# Editing a nanobody against a flavodoxin family protein

Target, a flavodoxin family protein: MVRVLIVYHSKTGNTEKMAKAIAEGVNLSGAEAILKRVEDASIDDLDDIDGLILGSPTYFGTMSAEMKRFIDQSVKKRKKLENKIGAAFSSSNFVNGGNETTIISLIQALLVHGMVVAGDPLETGGHFGVVSIKDPDEKTLERCRKFGKRIGELATRLTSNQ

Starting nanobody, numbered sequentially like the target: QVQLQESGGGVVGPGGSLRLACAFSGRDMNDYVMAWFRQTPGEERDFVAAISAGTGYTSYGDFVEGRFTITRDNAKNTVNLQMNFLKPEDTADYYCAALPVTPTGGKTRYWGQGTQVTVSS

Predicted structure:
Amino acid sequence: MVRVLIVYHSKTGNTEKMAKAIAEGVNLSGAEAILKRVEDASIDDLDDIDGLILGSPTYFGTMSAEMKRFIDQSVKKRKKLENKIGAAFSSSNFVNGGNETTIISLIQALLVHGMVVAGDPLETGGHFGVVSIKDPDEKTLERCRKFGKRIGELATRLTSNQ
Amino acid sequence: QVQLQESGGGVVGPGGSLRLACAFSGRDMNDYVMAWFRQTPGEERDFVAAISAGTGYTSYGDFVEGRFTITRDNAKNTVNLQMNFLKPEDTADYYCAALPVTPTGGKTRYWGQGTQVTVSS
Repeated sequence: MVRVLIVYHSKTGNTEKMAKAIAEGVNLSGAEAILKRVEDASIDDLDDIDGLILGSPTYFGTMSAEMKRFIDQSVKKRKKLENKIGAAFSSSNFVNGGNETTIISLIQALLVHGMVVAGDPLETGGHFGVVSIKDPDEKTLERCRKFGKRIGELATRLTSNQ
Repeated sequence: QVQLQESGGGVVGPGGSLRLACAFSGRDMNDYVMAWFRQTPGEERDFVAAISAGTGYTSYGDFVEGRFTITRDNAKNTVNLQMNFLKPEDTADYYCAALPVTPTGGKTRYWGQGTQVTVSS
């Protein structure tokens, strides 16, 4: 069974709404979505997964302190994620508010784990991972579902017929 | 808590049709992606079809090739799988699944007991 872990930080609920829609998309792909608040996640959750999606609101152009702490602790699991699918998403309060820089900071951590990183489906626009400005509207949640579905499909392809 | 019961399996000739049903109880089905999986002995469960919690979006495994249709009726707490143009390779145990869309501290999938579909060659 292909398993995709989604770990996110959310303070006001905006990033959480995105994470729930991404998990729905992963489930629609036939992969298993495992959705965790960063406060409830442990590095042992990185065992036996085929994909990892990290999400954070933007704080000063980068991920939250809570997300960074999880990533720092994850060094003990470095070999568990090699060649598996990684992806990232973020929210911000403003256009040009740091969504892309936050996503890139998350992507950098995924790459240090040796992951294969994937972005948005071409049909939804964007490239680096799904973003929201403030509260995600239904169009943004639909992009989140399509993003999650793509990641679940890619994780399945990577684990098939090796 | 969440409980799933499949029905409608049976024996059919190649090219035939079957309609599987899944009764959902214990929670609000609107909080779940509903899905069907299948399993042959000694193998992992294969994804067959899924339908979204709120929008009715559907997704199918590649082997379905347009032959199956998943539907849900939230008022009746049921999910159905219409299977047409059945082939011998569709012979399997078919499982209904409920897939939460909220953060979990525990279970990420709920399974029914399964219903056998046999397509005689």

Every structure and outcome here is a computer prediction, with no laboratory measurement behind it.

## Ser59Ile

The binder's Ser59, in CDR2, hydrogen-bonds to the backbone of Leu28 on a target helix. Should we expect isoleucine here to boost binding?

Result: No, a steep decline is predicted, and the starting design remains the incumbent. No reliable bound arrangement emerges; the branched side chain may crowd the helix.

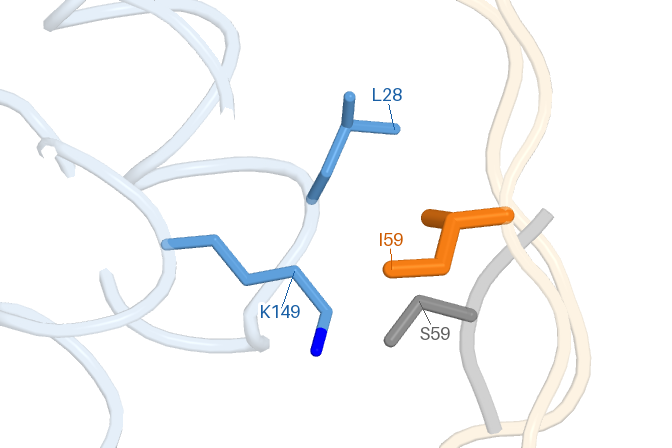
Ser59Ile beside target Leu28 and Lys149, with the old side chain gray, the new orange and target residues blue. The close-ups each come from a single predicted structure, whose polar contacts are dashed; the text follows the consensus of the predictions, so the two can differ.

## Thr104Leu

Thr104, in CDR3, makes a backbone-to-backbone hydrogen bond with Leu35 on a target strand. Keep or toss leucine?

Result: Either, as predicted binding is unaffected; the incumbent stays. Packing against Leu35 replaces the bond, apparently an even trade.

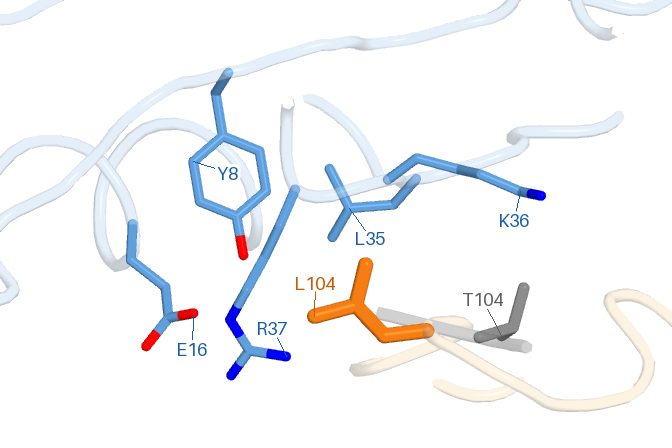
Thr104Leu near target Leu35, Lys36 and Arg37.

## Leu99Val

CDR3's Leu99 rests against target Asn27. With valine, is binding tightened or loosened?

Result: Neither, in the prediction. Valine still reaches Asn27, so the shorter side chain seems sufficient, although neighbouring Pro100 loses its backbone hydrogen bond to that residue.

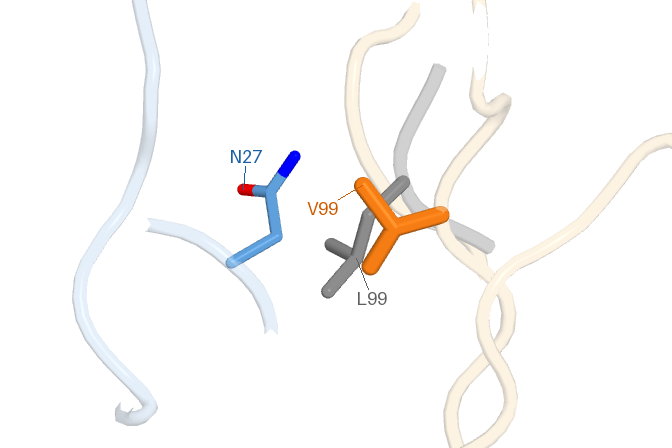
Leu99Val beside target Asn27.

## Ser59Glu

Glutamate replaces the serine that bonds to target Leu28. How does this candidate's affinity compare with the incumbent's?

Result: It is predicted to fall short. Glu59 touches Leu28 and forms a salt bridge with target Lys149, but loses the hydrogen bond. The charge pairing probably cannot offset fitting a larger residue here.

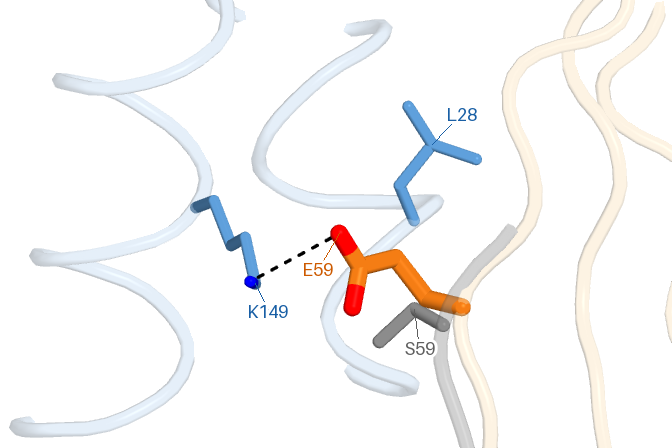
Ser59Glu with target Leu28 and Lys149.

## Thr55Ser and Thr108Ser

CDR2's Thr55 grazes target Arg145, while CDR3's Thr108 hydrogen-bonds to target Glu32 and packs against it and Ile34. Should we expect two serines to boost binding?

Result: Yes, a boost is predicted, and this candidate becomes the incumbent. Ser55 lightly touches Glu24 and Arg145; Ser108 keeps the hydrogen bond with less packing. Shedding methyl groups while keeping hydroxyls may ease the fit, but neither edit can be credited alone.

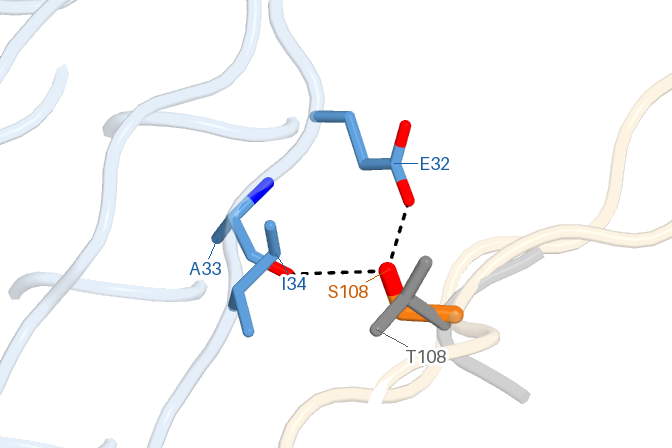
Thr108Ser beside target Glu32, Ala33 and Ile34.

## Ile51Glu

Ile51, in CDR2, only brushes target Leu28. Keep or toss glutamate?

Result: Either; modelled binding holds steady, and the edit is not adopted. Glu51 is just as peripheral, while the hydrogen bond to target Glu24 passes from the binder's Ala53 to Ser52.

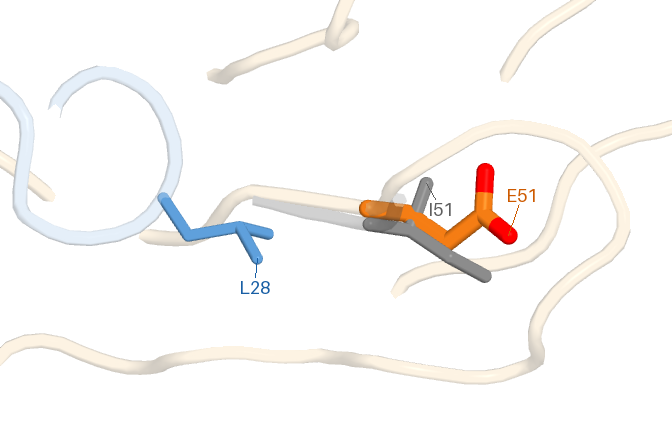
Ile51Glu near target Leu28.

## Ser59Val

Ser59 now both packs against target Leu28 and bonds to its backbone. Does valine tighten or loosen binding?

Result: Loosened, going by the prediction. Val59 contacts Leu28 and Lys149 without a hydrogen bond, and the binder's Phe47 loses touch with target Ser29. Even modest branching seems to disturb the fit.

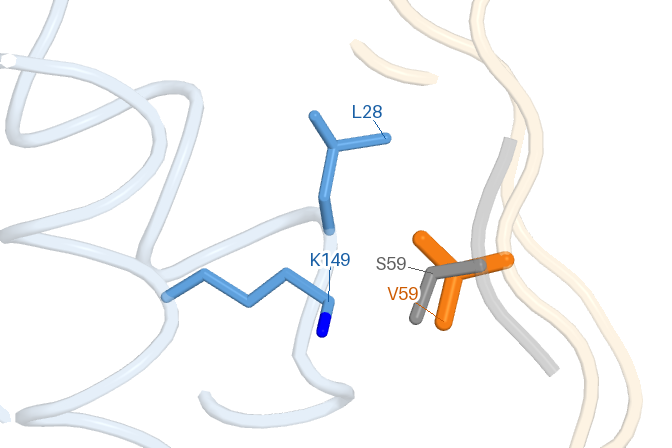
Ser59Val with target Leu28 and Lys149.

## Pro100His

The backbone of CDR3's Pro100 hydrogen-bonds to target Asn27. How does histidine compare for affinity?

Result: It closely matches the incumbent in the prediction. His100 makes no lasting contact, but adjacent Val101 shifts from target Glu24 to Ala33 and Leu35, perhaps compensating.

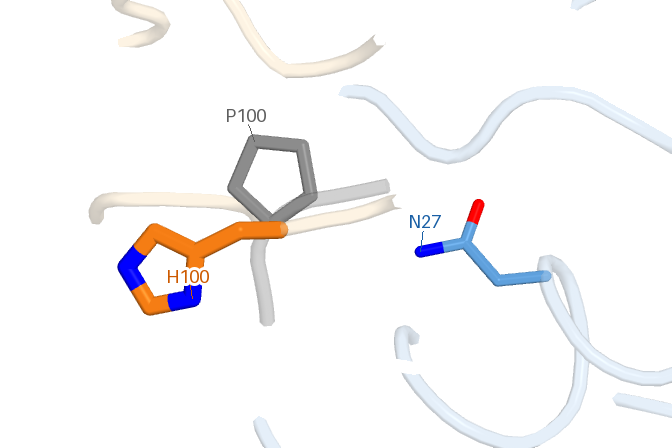
Pro100His near target Asn27.

## Arg109Ala

CDR3's Arg109 lies against target Met1 and Glu32, forming a salt bridge with the latter. Should we expect alanine to boost binding?

Result: Yes, a gain is predicted, making this the new incumbent. Ala109 hydrogen-bonds to Glu32 through its backbone. Holding a long, flexible arginine in place may have cost more than its salt bridge returned.

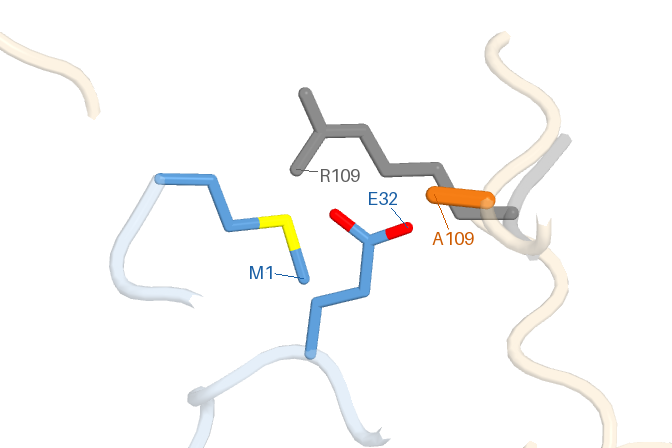
Arg109Ala beside target Met1 and Glu32.

## Ile51Val and Ser59Ile

The binder's Ile51 skims target Leu28, and Ser59 bonds to that residue's backbone. Keep or toss this pair of edits?

Result: Toss; predicted binding worsens sharply, with no dependable placement on the target. Ser59Ile did the same alone, so it is the likely cause.

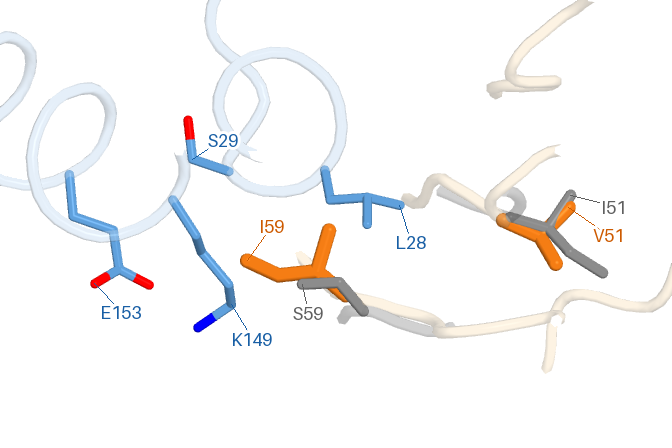
Ser59Ile and Ile51Val near target Leu28, Ser29, Lys149 and Glu153.

## Pro100Ser

Pro100 engages target Asn27 through its backbone. With serine, is binding tightened or loosened?

Result: Tightened, according to the prediction, and this candidate takes over as incumbent. Ser100 preserves the hydrogen bond and Ser108 regains contact with target Ile34, though Thr104 and Ala109 lose their backbone bonds to the target strand. The contacts alone do not explain the gain. Removing proline's ring may let the loop settle while still holding Asn27.

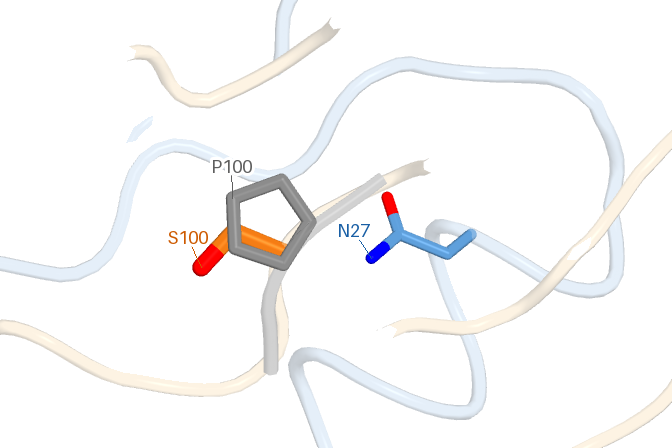
Pro100Ser beside target Asn27.

## Asp28Asn and Tyr57Asp

The binder's Asp28, in CDR1, has no stable target contact; CDR2's Tyr57 lies against Glu142 and Arg145 on a second target helix. How does the doubly edited candidate compare?

Result: Its predicted affinity is about equal to the incumbent's. Asn28 stays clear, and Asp57 only grazes target Leu28 and Arg145, suggesting the aromatic ring is dispensable.

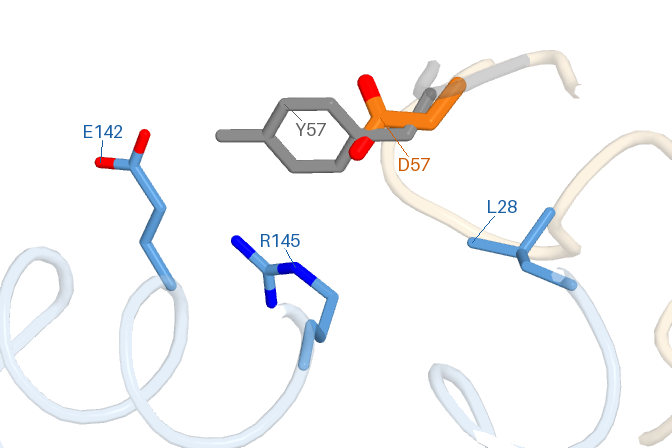
Tyr57Asp near target Leu28, Glu142 and Arg145.

## Asn30Ile

CDR1's Asn30 makes no persistent contact with the target. Should we expect isoleucine to boost binding?

Result: No, no change is predicted. Ile30 also stays out of reach, so its hydrophobic surface has no target partner.

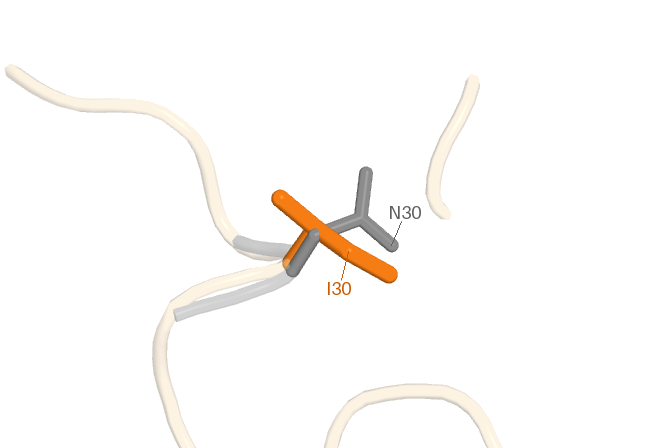
Asn30Ile, with no target residue close enough to draw.

## Asp28Asn

This time the binder's Asp28, away from the interface, changes alone. Keep or toss asparagine?

Result: Either; computed binding is unaffected, and the incumbent stands. Asn28 finds no partner, so the charge here appears unimportant.

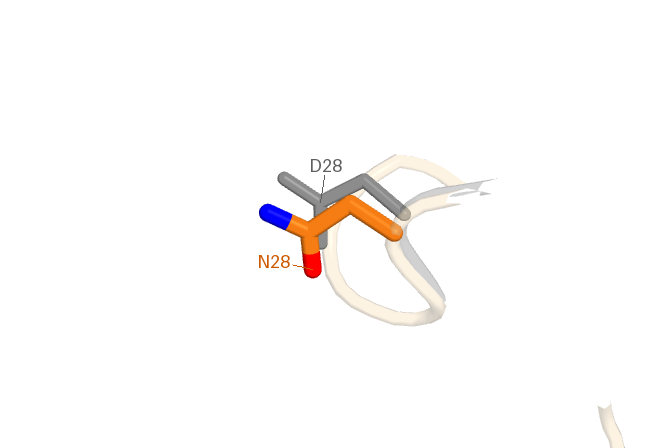
Asp28Asn, with no target residue near enough to show.

## Tyr57Asp

Tyr57, resting on target Glu142 and Arg145, now changes alone. Does aspartate tighten or loosen binding?

Result: Seemingly neither, in the model. Asp57 forms a salt bridge with Arg145, which may simply make up for the lost ring packing.

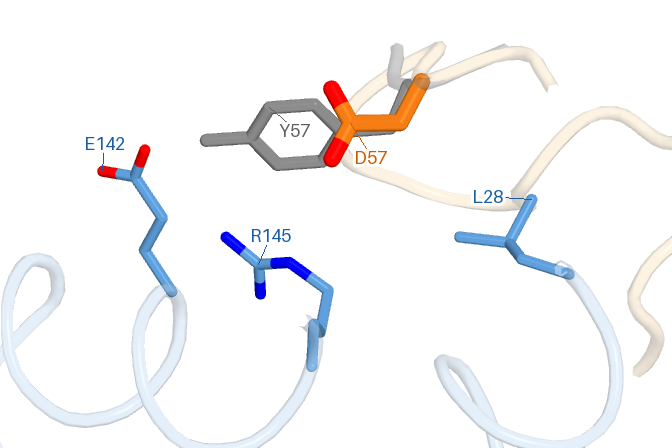
Tyr57Asp with target Leu28, Glu142 and Arg145.

## Gly54Val

CDR2's Gly54 makes glancing contact with target Glu24. How does valine compare for affinity?

Result: It is predicted to match the incumbent. Val54 has no consistent contact, so its added bulk seems to go unused; the binder's Ser52 replaces Ala53 in bonding to Glu24.

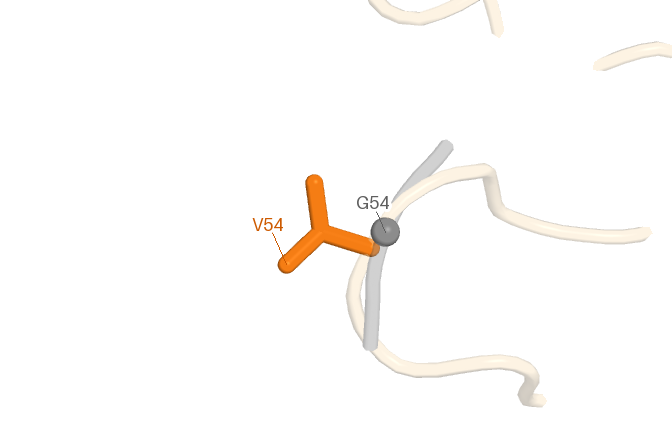
Gly54Val, with no target residue within drawing range.

## Ile51Glu and Pro103Asp

Ile51 brushes target Leu28, while CDR3's Pro103 packs against target Leu35 and Arg37. Should we expect two acidic replacements to boost binding?

Result: No, a decline is predicted. Glu51 remains peripheral. Asp103 keeps Leu35, loses Arg37 and approaches the target's like-charged Asp40. Since Ile51Glu was neutral in an earlier incumbent, repulsion at position 103 is the likelier explanation.

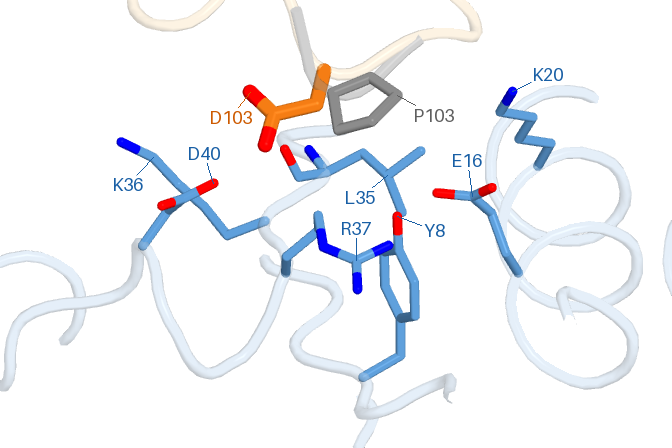
Pro103Asp near target Leu35, Arg37 and Asp40.

## Ser59Gly

Glycine removes the side chain with which Ser59 bonds to and packs against target Leu28. Keep or toss?

Result: Either; predicted binding barely moves, and the incumbent keeps its serine. Gly59 just skims Leu28 and Lys149. Because losing the hydroxyl is tolerated, the declines with isoleucine, valine and glutamate probably reflect bulk more than the missing bond.

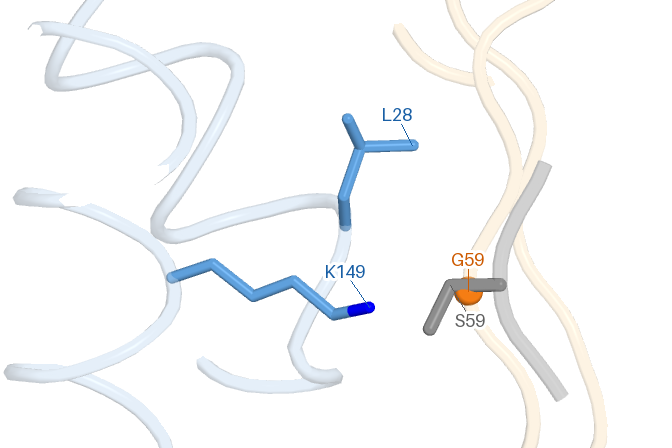
Ser59Gly near target Leu28 and Lys149.

## The resulting design

The best design carries Thr55Ser, Pro100Ser, Thr108Ser and Arg109Ala. It is predicted to bind far better than the starting nanobody, with a confidently modelled interface.

Final sequence: QVQLQESGGGVVGPGGSLRLACAFSGRDMNDYVMAWFRQTPGEERDFVAAISAGSGYTSYGDFVEGRFTITRDNAKNTVNLQMNFLKPEDTADYYCAALSVTPTGGKSAYWGQGTQVTVSS

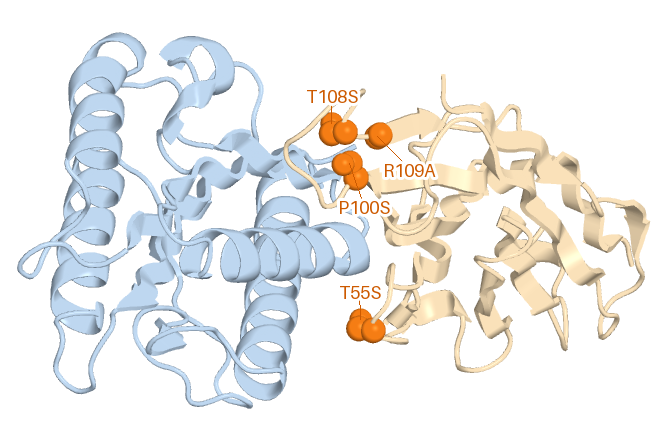
The final complex, with the target pale blue, the binder pale orange and side chains that differ from the start as orange spheres.

## What this target wants

The predictions favor a close fit of small side chains against the target helix bearing Glu24, Asn27 and Leu28. The binder's Val33, Ala50, Ser52 and Val101 pack there, while Ala53, Ser55, Ser59, Leu99 and Ser100 supply hydrogen bonds, several through their backbones. Position 59 is the most demanding of those tested: serine or glycine suits it, whereas branched or longer residues lower predicted binding. At 100, serine is favored over proline and histidine.

Along the target strand, the predictions favor a hydroxyl at binder position 108 for Glu32, with serine introduced there and at 55 together, and alanine over arginine at 109. Pro103 covers target Leu35 and Arg37; an acid there, close to Asp40, is probably best avoided. The framework's Phe37, Phe47 and Trp111 cover target Met1, Ser29 and Gly30, though their importance is untested.

Binder positions 28, 30, 51, 54, 57, 99 and 104 tolerate the single edits tried without benefit. Added salt bridges to target Arg145 or Lys149 bring no predicted gain, so the predictions favor compact residues that preserve the fit over extra bulk or charge pairs.